# A minibinder against a TIGR00266 family protein

The starting design was a 63-residue minibinder that laid one strand and one helix against a TIGR00266 family protein from Anaerostipes hadrus. All structures here were computed, as was every verdict on whether an edit helped, hurt or preserved binding; nothing was measured.

Target sequence: MEYELIGTIVPAVKCILKPGEAMYTQSGGMMMYTGDINYSTGLRGGVVKSVARQLLARESAFMTTYYAEKHMGIVIFSTTIPGTIQCLKLEKGSSMICQKTAFLCAEEQIMADVVFTKRLRAGLLSGEGFVLQKIYGEGRVFLEIAGNSIIHDLKEGEVLYCNSGNVVAFQDSVDFDITLVKRMSTLLFGGEGNFLVKLTGPGKVILQTQNQMQKVKIYENQ

Starting design: MKIRFVVSDSPNSAIFRMLLRFVLRRASSSSDDDDDDDDDEIIAVVSPEQLEEIRRALRRRRR

Folding the sequences together gives this model.
């Protein structure tokens, strides 16, 4: 599948689909299509069963797949927030853990299964939270990054602490841990559902410079 | 804090390692009257083998 990134601020990805090729999204990020593009909407997942999906990611079970059948077509996916697009090319047998909100679109053979949720239990039907997906398969996945992306290759034993809302993705080799001390997370981040994340190498970590869930008041009087 | 497990054949090792540490830390913290007032919920996907490993580790810790 051929693609082109369009724009520098609030970009889009143009996907050129040959017959038999497909791209899917779950965010409603499709901007336009032209040529021989068909689509279907439904629940998508390899092994994931309705029970796991309902517990982990209730609000976003539906996905739309765009595919070319007889002739080529073009589909364009746009970011939904100010930022950038990070393309990841996955190889067979490799995987990444990615925050669900960063998922923009992927090639058909890429799987995205929810594996972790941390959320407030306030209200029985709250869907808000920190949700991680395992992204695997062979092909391309496009992540929408709030602001700019920062890619860090952690050395073995190298430790990085960050706000949970600034985490986009990390390789399976990266050790992921969360702080149990809620009082400290509230002091650091204001109790808006953000918490301190500890990442220990070796492996790649992708961060984003903006956190839509956090408001920072840096210039409060002197 | 409420922790729930979802059993699947598609586990992730980083999530499993985090979950194991998290559960063991919580089990060894004194249940001093002020467990954090956290209404948070953690739900994680593990394999049957990983779930059993967590259970075994908890039994060993309580000795």
């Amino acid at each position: 599948m051929e693609y082109e990134l369009i724009g520098t601020i609030v970009p889009a990805v143009k996907c050129i689909l040959k017959p038999g090729e497909a791209m899917y999204t779950q965010s409603g990020g499709m901007m336009m299509y032209t040529g021989d593009i068909n689509y279907s909407t439904g629940l998508r997942g390899g092994v994931v069963k309705s029970v796991a999906r309902q517990l982990l990611a209730r609000e976003s079970a539906f996905m739309t797949t765009y595919y070319a059948e007889k002739h080529m077509g073009i589909v364009i996916f746009s970011t939904t927030i100010p930022g950038t697009i990070q393309c990841l090319k996955l190889e067979k047998g490799s995987s990444m853990i990615c925050q669900k909100t960063a998922f923009l679109c992927a090639e058909e053979q890429i799987m995205a299964d929810v594996v972790f949720t941390k959320r407030l239990r306030a209200g029985l039907l709250s869907g808000e939270g920190f949700v991680l997906q395992k992204i695997y398969g062979e092909g391309r996945v496009f992540l929408e990054i709030a602001g700019n992306s920062i890619i860090h290759d952690l050395k073995e034993g190298e430790v990085l602490y960050c706000n949970s809302g600034n985490v986009v993705a990390f390789q399976d080799s990266v050790d992921f841990d969360i702080t149990l001390v809620k009082r400290m997370s509230t002091l650091l981040f204001g109790g808006e559902g953000n918490f301190l994340v500890k990442l220990t190498g070796p492996g790649k970590v992708i961060l984003q410079t903006q956190n839509q869930m956090q408001k920072v008041k840096i210039y409060e009087n002197q | 804090m409420k922790i729930r497990f979802v059993v699947s054949d598609s586990p992730n090792s980083a999530i499993f390692r985090m979950l194991l540490r998290f559960v063991l830390r919580r089990a060894s913290s004194s249940s001093d009257d002020d467990d954090d007032d956290d209404d948070d919920e953690i739900i994680a996907v593990v394999s049957p083998e990983q779930l059993e490993e967590i259970r075994r580790a908890l039994r060993r810790r309580r000795r």

The binder's second strand paired with a target strand, its Glu41, Ile43 and Val45 making backbone hydrogen bonds to the target's Arg119, Thr117 and Val115. Its first helix set Ile15 and Met18 against the target's Phe116 and Phe176, while Arg17, Arg21 and Arg25 formed salt bridges with the target's Asp175 and Asp177. Just before that helix, a binder loop lay near the target's Ile97, Lys134 and Asp172.

Every edit below was made in the binder, and each design was built on the running best and compared with it.

## The paired strand and neighbouring helix

The first design combined Ser10Gln, Met18Val and Ile43Lys, and was far less likely to bind, by the model. It could not be placed reliably on the target. Ser10 had only grazed the surface, but Met18 had rested on the target's Phe116, Phe176 and Ile178, and Ile43 on its Leu55 and Leu56. Shortening one hydrophobic side chain and charging the other may have undermined both patches, though the edits were not separated.

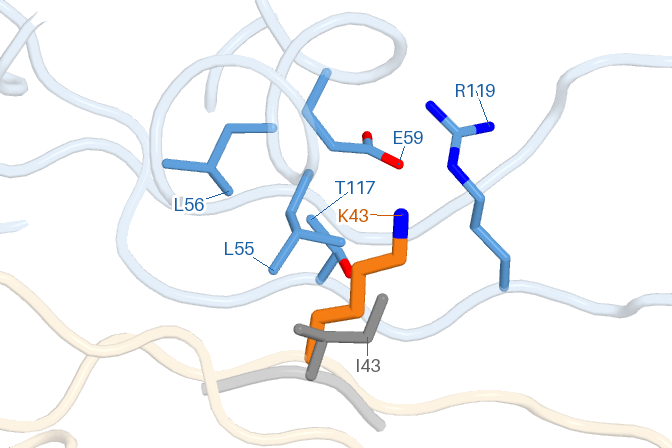
Ile43Lys near the target's Leu55, Leu56 and Thr117, with the old side chain gray, the new one orange and target residues blue. Here and below, any dashes link polar atoms that lie close in one sampled model; some don't hold up in repeat predictions, and the text doesn't count them.

Ile43Leu alone gave a predicted loss. Leucine kept the contacts with the target's Leu55 and Leu56 and the backbone bond to Thr117, although the binder's Glu41 lost its salt bridge to the target's Arg119. Isoleucine branches close to the backbone and favors strand geometry, which may explain why an equally hydrophobic isomer served less well.

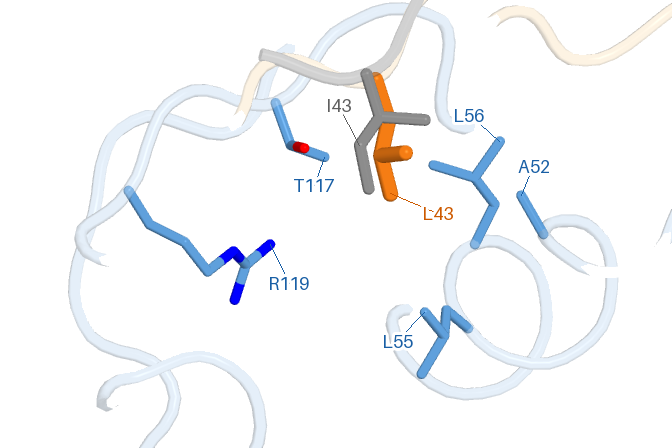
Ile43Leu beside the target's Leu55, Leu56 and Thr117.

With Ile15Val and Val45Trp, the model again found binding less likely. The shorter Val15 no longer reached the target's Phe176. Trp45 kept its backbone bond and spread along the target strand from Val114 to Thr117, but the binder's Ile43 lost the target's Leu56, and its Arg25 lost a hydrogen bond to the target's Ile178. The ring's extra surface apparently did not make up for these losses.

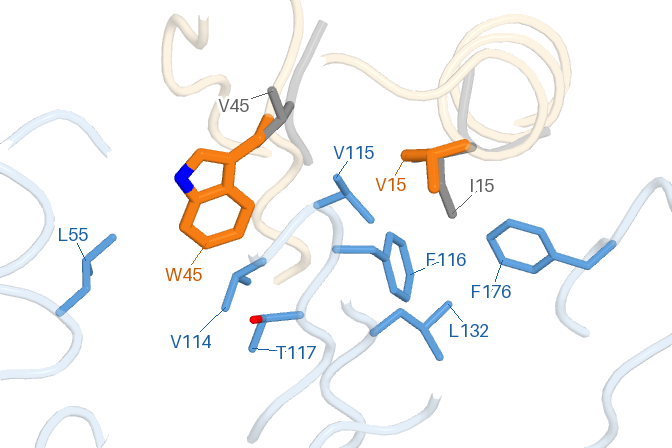
Val45Trp and Ile15Val with the target's Val115, Phe116, Thr117 and Phe176.

Arg4His, Arg21Phe and Ile42Val together brought a large predicted loss, with no dependable binding position. Arg4 had been marginal, and Ile42 had lain against the target's Phe116 and Lys118. Arg21 seems the likeliest casualty: it had bridged the target's Asp175 and Asp177 and donated a hydrogen bond to the Phe176 backbone, none of which a phenyl ring can do.

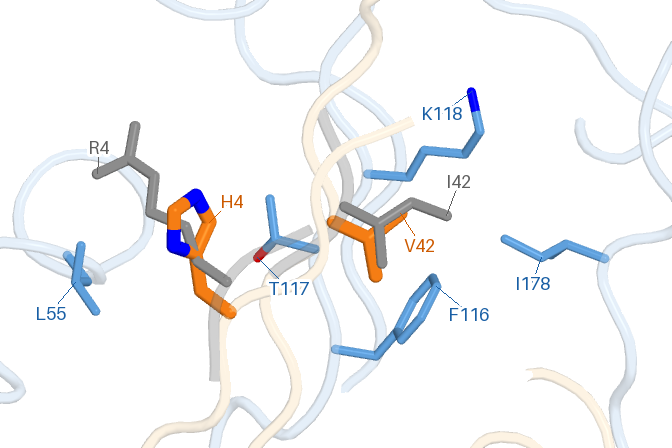
Ile42Val and Arg4His with the target's Leu55, Phe116 and Lys118.

A design carrying Arg21His, Arg26Phe and Asp39Leu was much less likely to bind, by the model, and also had no settled placement. Arg26 had made no lasting contact, while Asp39 had lain against the target's Arg121, bonded backbone to backbone. Histidine is shorter than arginine and mostly neutral, so the acidic patch probably lost its partner at position 21 again, although the other edits may have contributed.

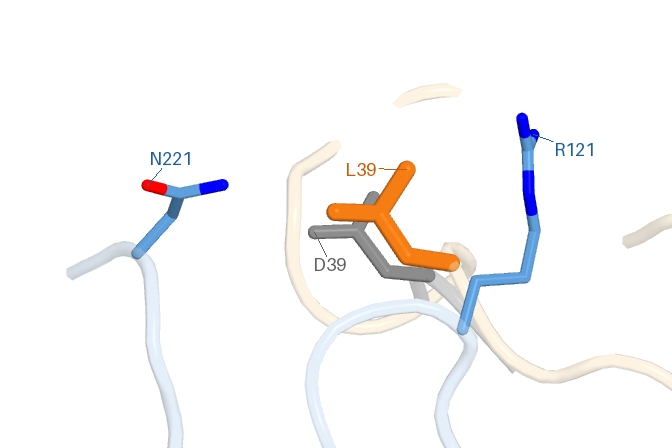
Asp39Leu near the target's Arg121.

## The charged contacts along strand and helix

Asp40Glu, by itself, produced a predicted gain and became the running best. Both acids formed a salt bridge with the target's Lys118, so the contacts alone did not explain the difference. Glutamate's extra methylene may let it meet the lysine more comfortably, and it generally suits a strand better than aspartate does.

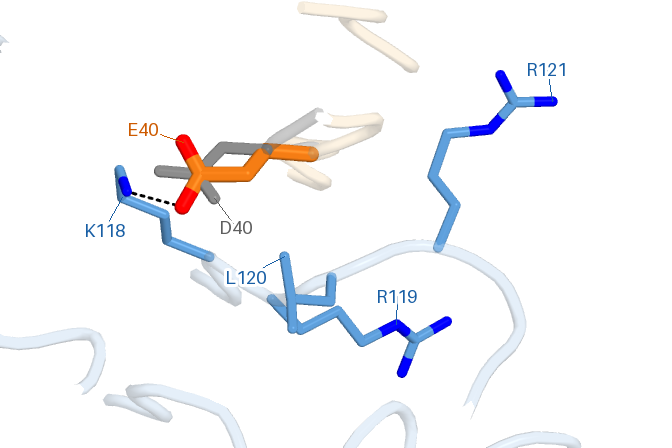
Asp40Glu beside the target's Lys118 and Arg119.

Next came Arg17Phe, Ile42Asn and Ala44Glu, a large predicted loss that left the model unsure where the binder sat. Arg17 had paired with the target's Asp175, Ile42 had covered Phe116 and Lys118, and Ala44 had just brushed Val115 and Phe116. The design thus put a hydrophobic ring by an acid and polar groups by a hydrophobic surface, and either mismatch could have mattered.

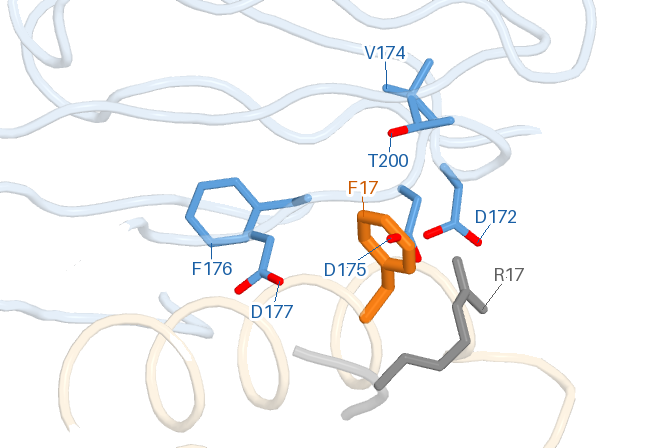
Arg17Phe, laid onto the earlier design's pose, near the target's Asp172, Asp175 and Asp177.

Arg25Tyr, Glu40Ala and Ile42Val made binding far less likely in the model. Tyr25 gave up arginine's salt bridge to the target's Asp177 and its hydrogen bond to the Ile178 backbone, and Ala40 could not pair with the target's Lys118. Val42 still met Phe116 and Lys118, which points toward the missing charges as the cause without proving it.

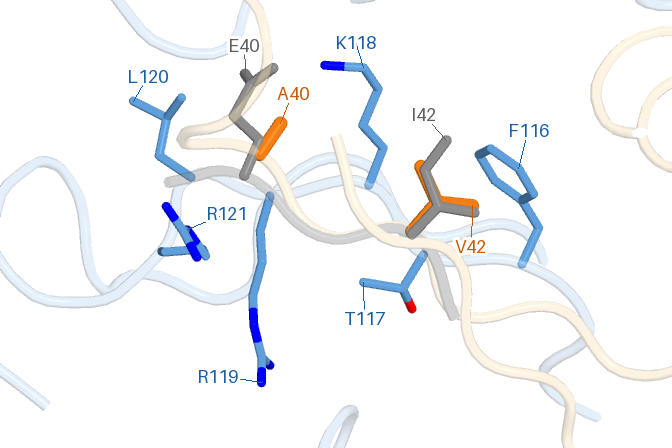
Ile42Val and Glu40Ala along the target strand at Phe116, Lys118 and Arg119.

## The loop before the helix and the target strand

The combination of Asn12Val, Ser13Asn and Asp36Glu was more likely to bind, by the model, and all of it was carried forward. Val12 gave up asparagine's hydrogen bond to the target's Asp172, but extended its packing from Ile97 to Val115 and Lys134. Neither Asn13 nor Glu36 held a steady contact. Better coverage of that patch is a plausible explanation, even though the binder's Pro11 lost its backbone bond to the target's Lys134 and its Ile15 lost contact with the target's Val115.

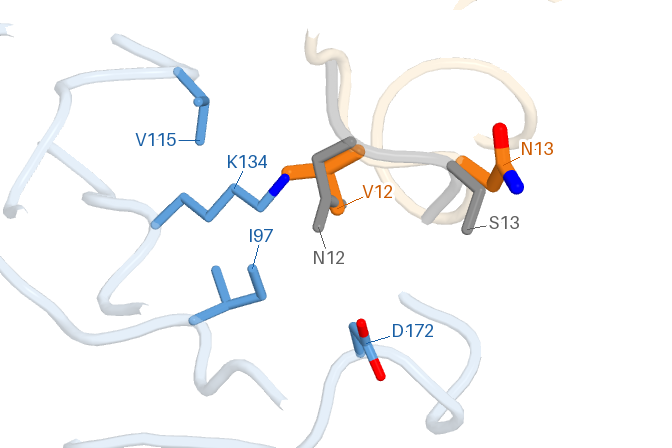
Asn12Val and Ser13Asn near the target's Ile97, Val115, Lys134 and Asp172.

Val12Tyr, Ile15Thr and Ile43Tyr resulted in a large predicted loss. Tyr12 kept the target's Ile97 and Val115 but not Lys134. The smaller, more polar Thr15 hardly met Phe116 and missed Phe176, while Tyr43 lay against Leu55 and Thr117 but lost Leu56. Each position shed a contact, so the damage may have been shared.

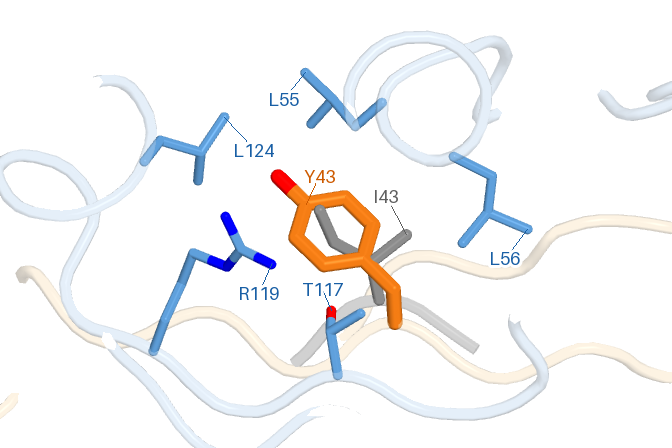
Ile43Tyr beside the target's Leu55, Leu56 and Thr117.

Val12Asn, Glu36Asp and Glu40Asp restored starting residues, and the model rated the design less likely to bind. Asn12 regained its bond to the target's Asp172 but left Val115 and Lys134, Asp36 only skimmed the target's Lys182, and Asp40 still paired with Lys118. The result agreed with the earlier preference for Glu40, without showing how much position 12 mattered.

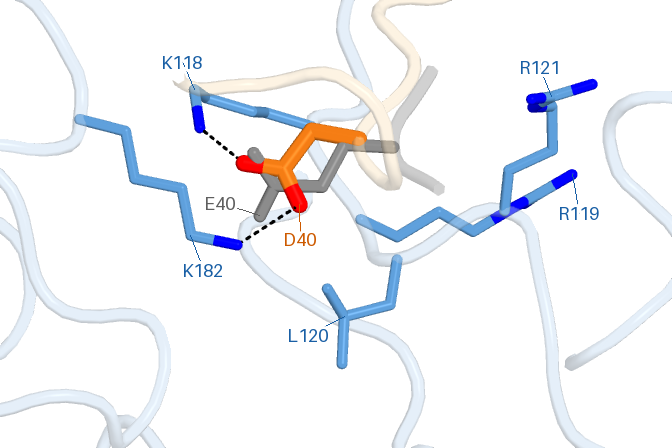
Glu40Asp near the target's Lys118, Arg119 and Arg121.

Pairing Lys2Tyr with Glu40Asp also led to a predicted loss. Lys2 had lain against the target's Arg121, whereas Tyr2 found no stable partner. Asp40 kept the Lys118 salt bridge, but, as in the previous design, the binder's Asp38 lost its backbone bond to the target's Arg121. The shorter acid may have subtly shifted this end of the strand.

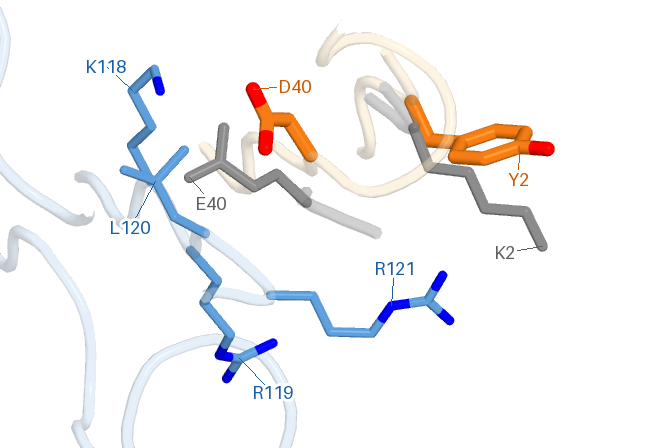
Glu40Asp and Lys2Tyr with the target's Lys118, Arg119 and Arg121.

## The helix face and its adjoining loop

Met18Phe, Leu19Met and Asp38Ala yielded a predicted gain and formed the new running best. Phe18 kept methionine's contacts with the target's Phe116, Phe176 and Asp177 and added Ile178, which Met18 had ceased to reach. Met19 touched Phe116, where leucine had made no steady contact. Ala38 retained the bond to the target's Arg121, which needed only its backbone. The binder's Asn13 and Ala14 also gained backbone bonds to the target's Asp172, while its Ile15 lost Phe176. Fuller packing on the aromatic patch probably helped, but no edit was tested alone.

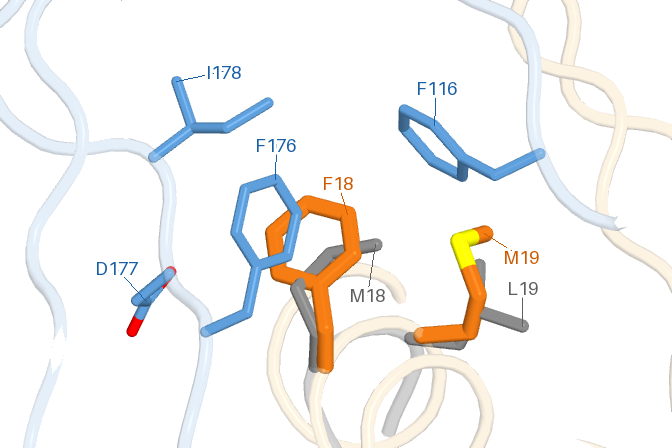
Met18Phe and Leu19Met against the target's Phe116, Phe176 and Ile178.

Arg4Lys, Val7Ile and Ser10Leu left the predicted chance of binding about the same, and were not kept. Leu10 reached the target's Asp113, Lys134 and Tyr136 where serine had made little contact, and position 7 stayed clear of the target. Lys4 loosened arginine's hold on the target's Leu55, and the binder's Met19 lost Phe116. These changes may have cancelled, or each may have mattered little.

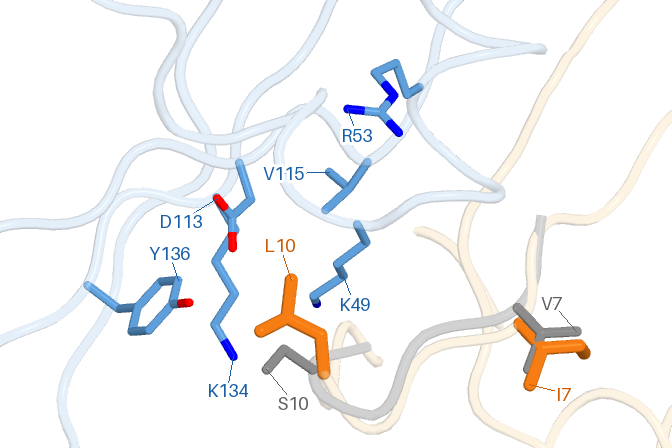
Ser10Leu and Val7Ile with the target's Asp113, Lys134 and Tyr136.

With Ser10His and Val12Ser, the binder was more likely to bind, by the model, and both edits were kept. His10 settled against the target's Tyr136. Ser12 lost Lys134 but kept Ile97 and Val115 while hydrogen bonding to Asp172, combining much of what valine and asparagine had offered separately. The binder's Ile15 regained the target's Phe176, and its Arg17 gained a bond to the target's Ser173 backbone. Either edit, or both, could have accounted for the gain.

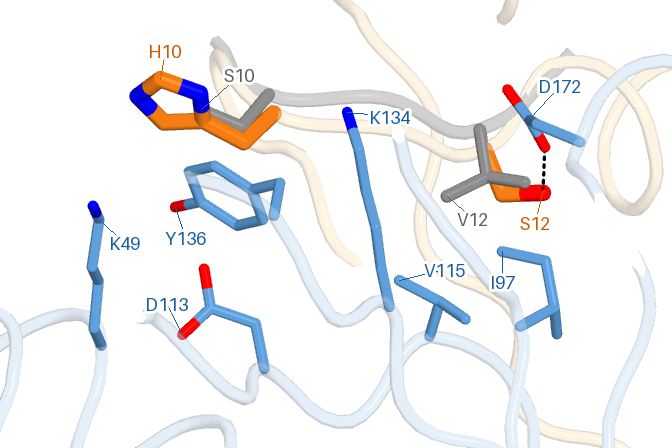
Val12Ser and Ser10His near the target's Ile97, Val115, Tyr136 and Asp172.

## The resulting complex

That design was the best overall, with a confidently modelled interface and a large predicted gain over the start. It carried Ser10His, Asn12Ser, Ser13Asn, Met18Phe, Leu19Met, Asp36Glu, Asp38Ala and Asp40Glu.

Final design: MKIRFVVSDHPSNAIFRFMLRFVLRRASSSSDDDDEDADEEIIAVVSPEQLEEIRRALRRRRR

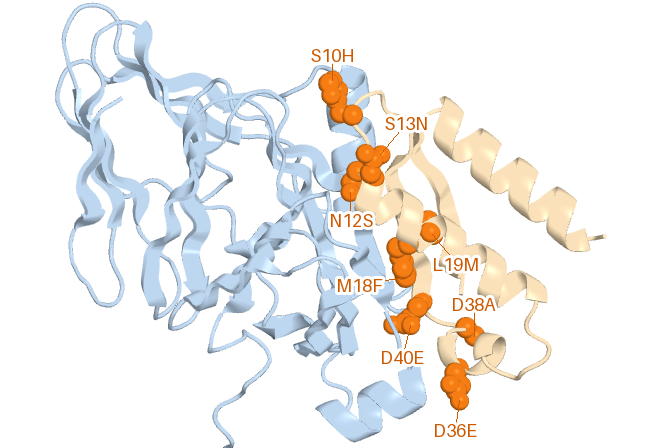
The whole final complex, with the target pale blue, the binder pale orange and side chains that differ from the start as orange spheres.

## What the target wants from a binder

The predictions favored a binder strand paired with the target's Val115 to Arg119, with isoleucine at binder position 43 beside the target's Leu55 and glutamate at 40 facing its Lys118. These were the clearest preferences, since single edits tested them. The rest were inferred from combinations.

The target's Phe116, Phe176 and Ile178 appeared to want substantial hydrophobic side chains, supplied by the binder's Ile15, Phe18, Met19 and Ile42. Its Asp175 and Asp177 were best matched by arginines at binder positions 17, 21 and 25. In the loop, the model favored His10 against the target's Tyr136, together with a small Ser12 able to both cover Val115 and bond to Asp172.

The predictions argued against designs that removed those arginines or the acid at 40, shrank the hydrophobic residues at 15, 18 or 42, put lysine at 43, or placed bulky rings at 12, 43 or 45.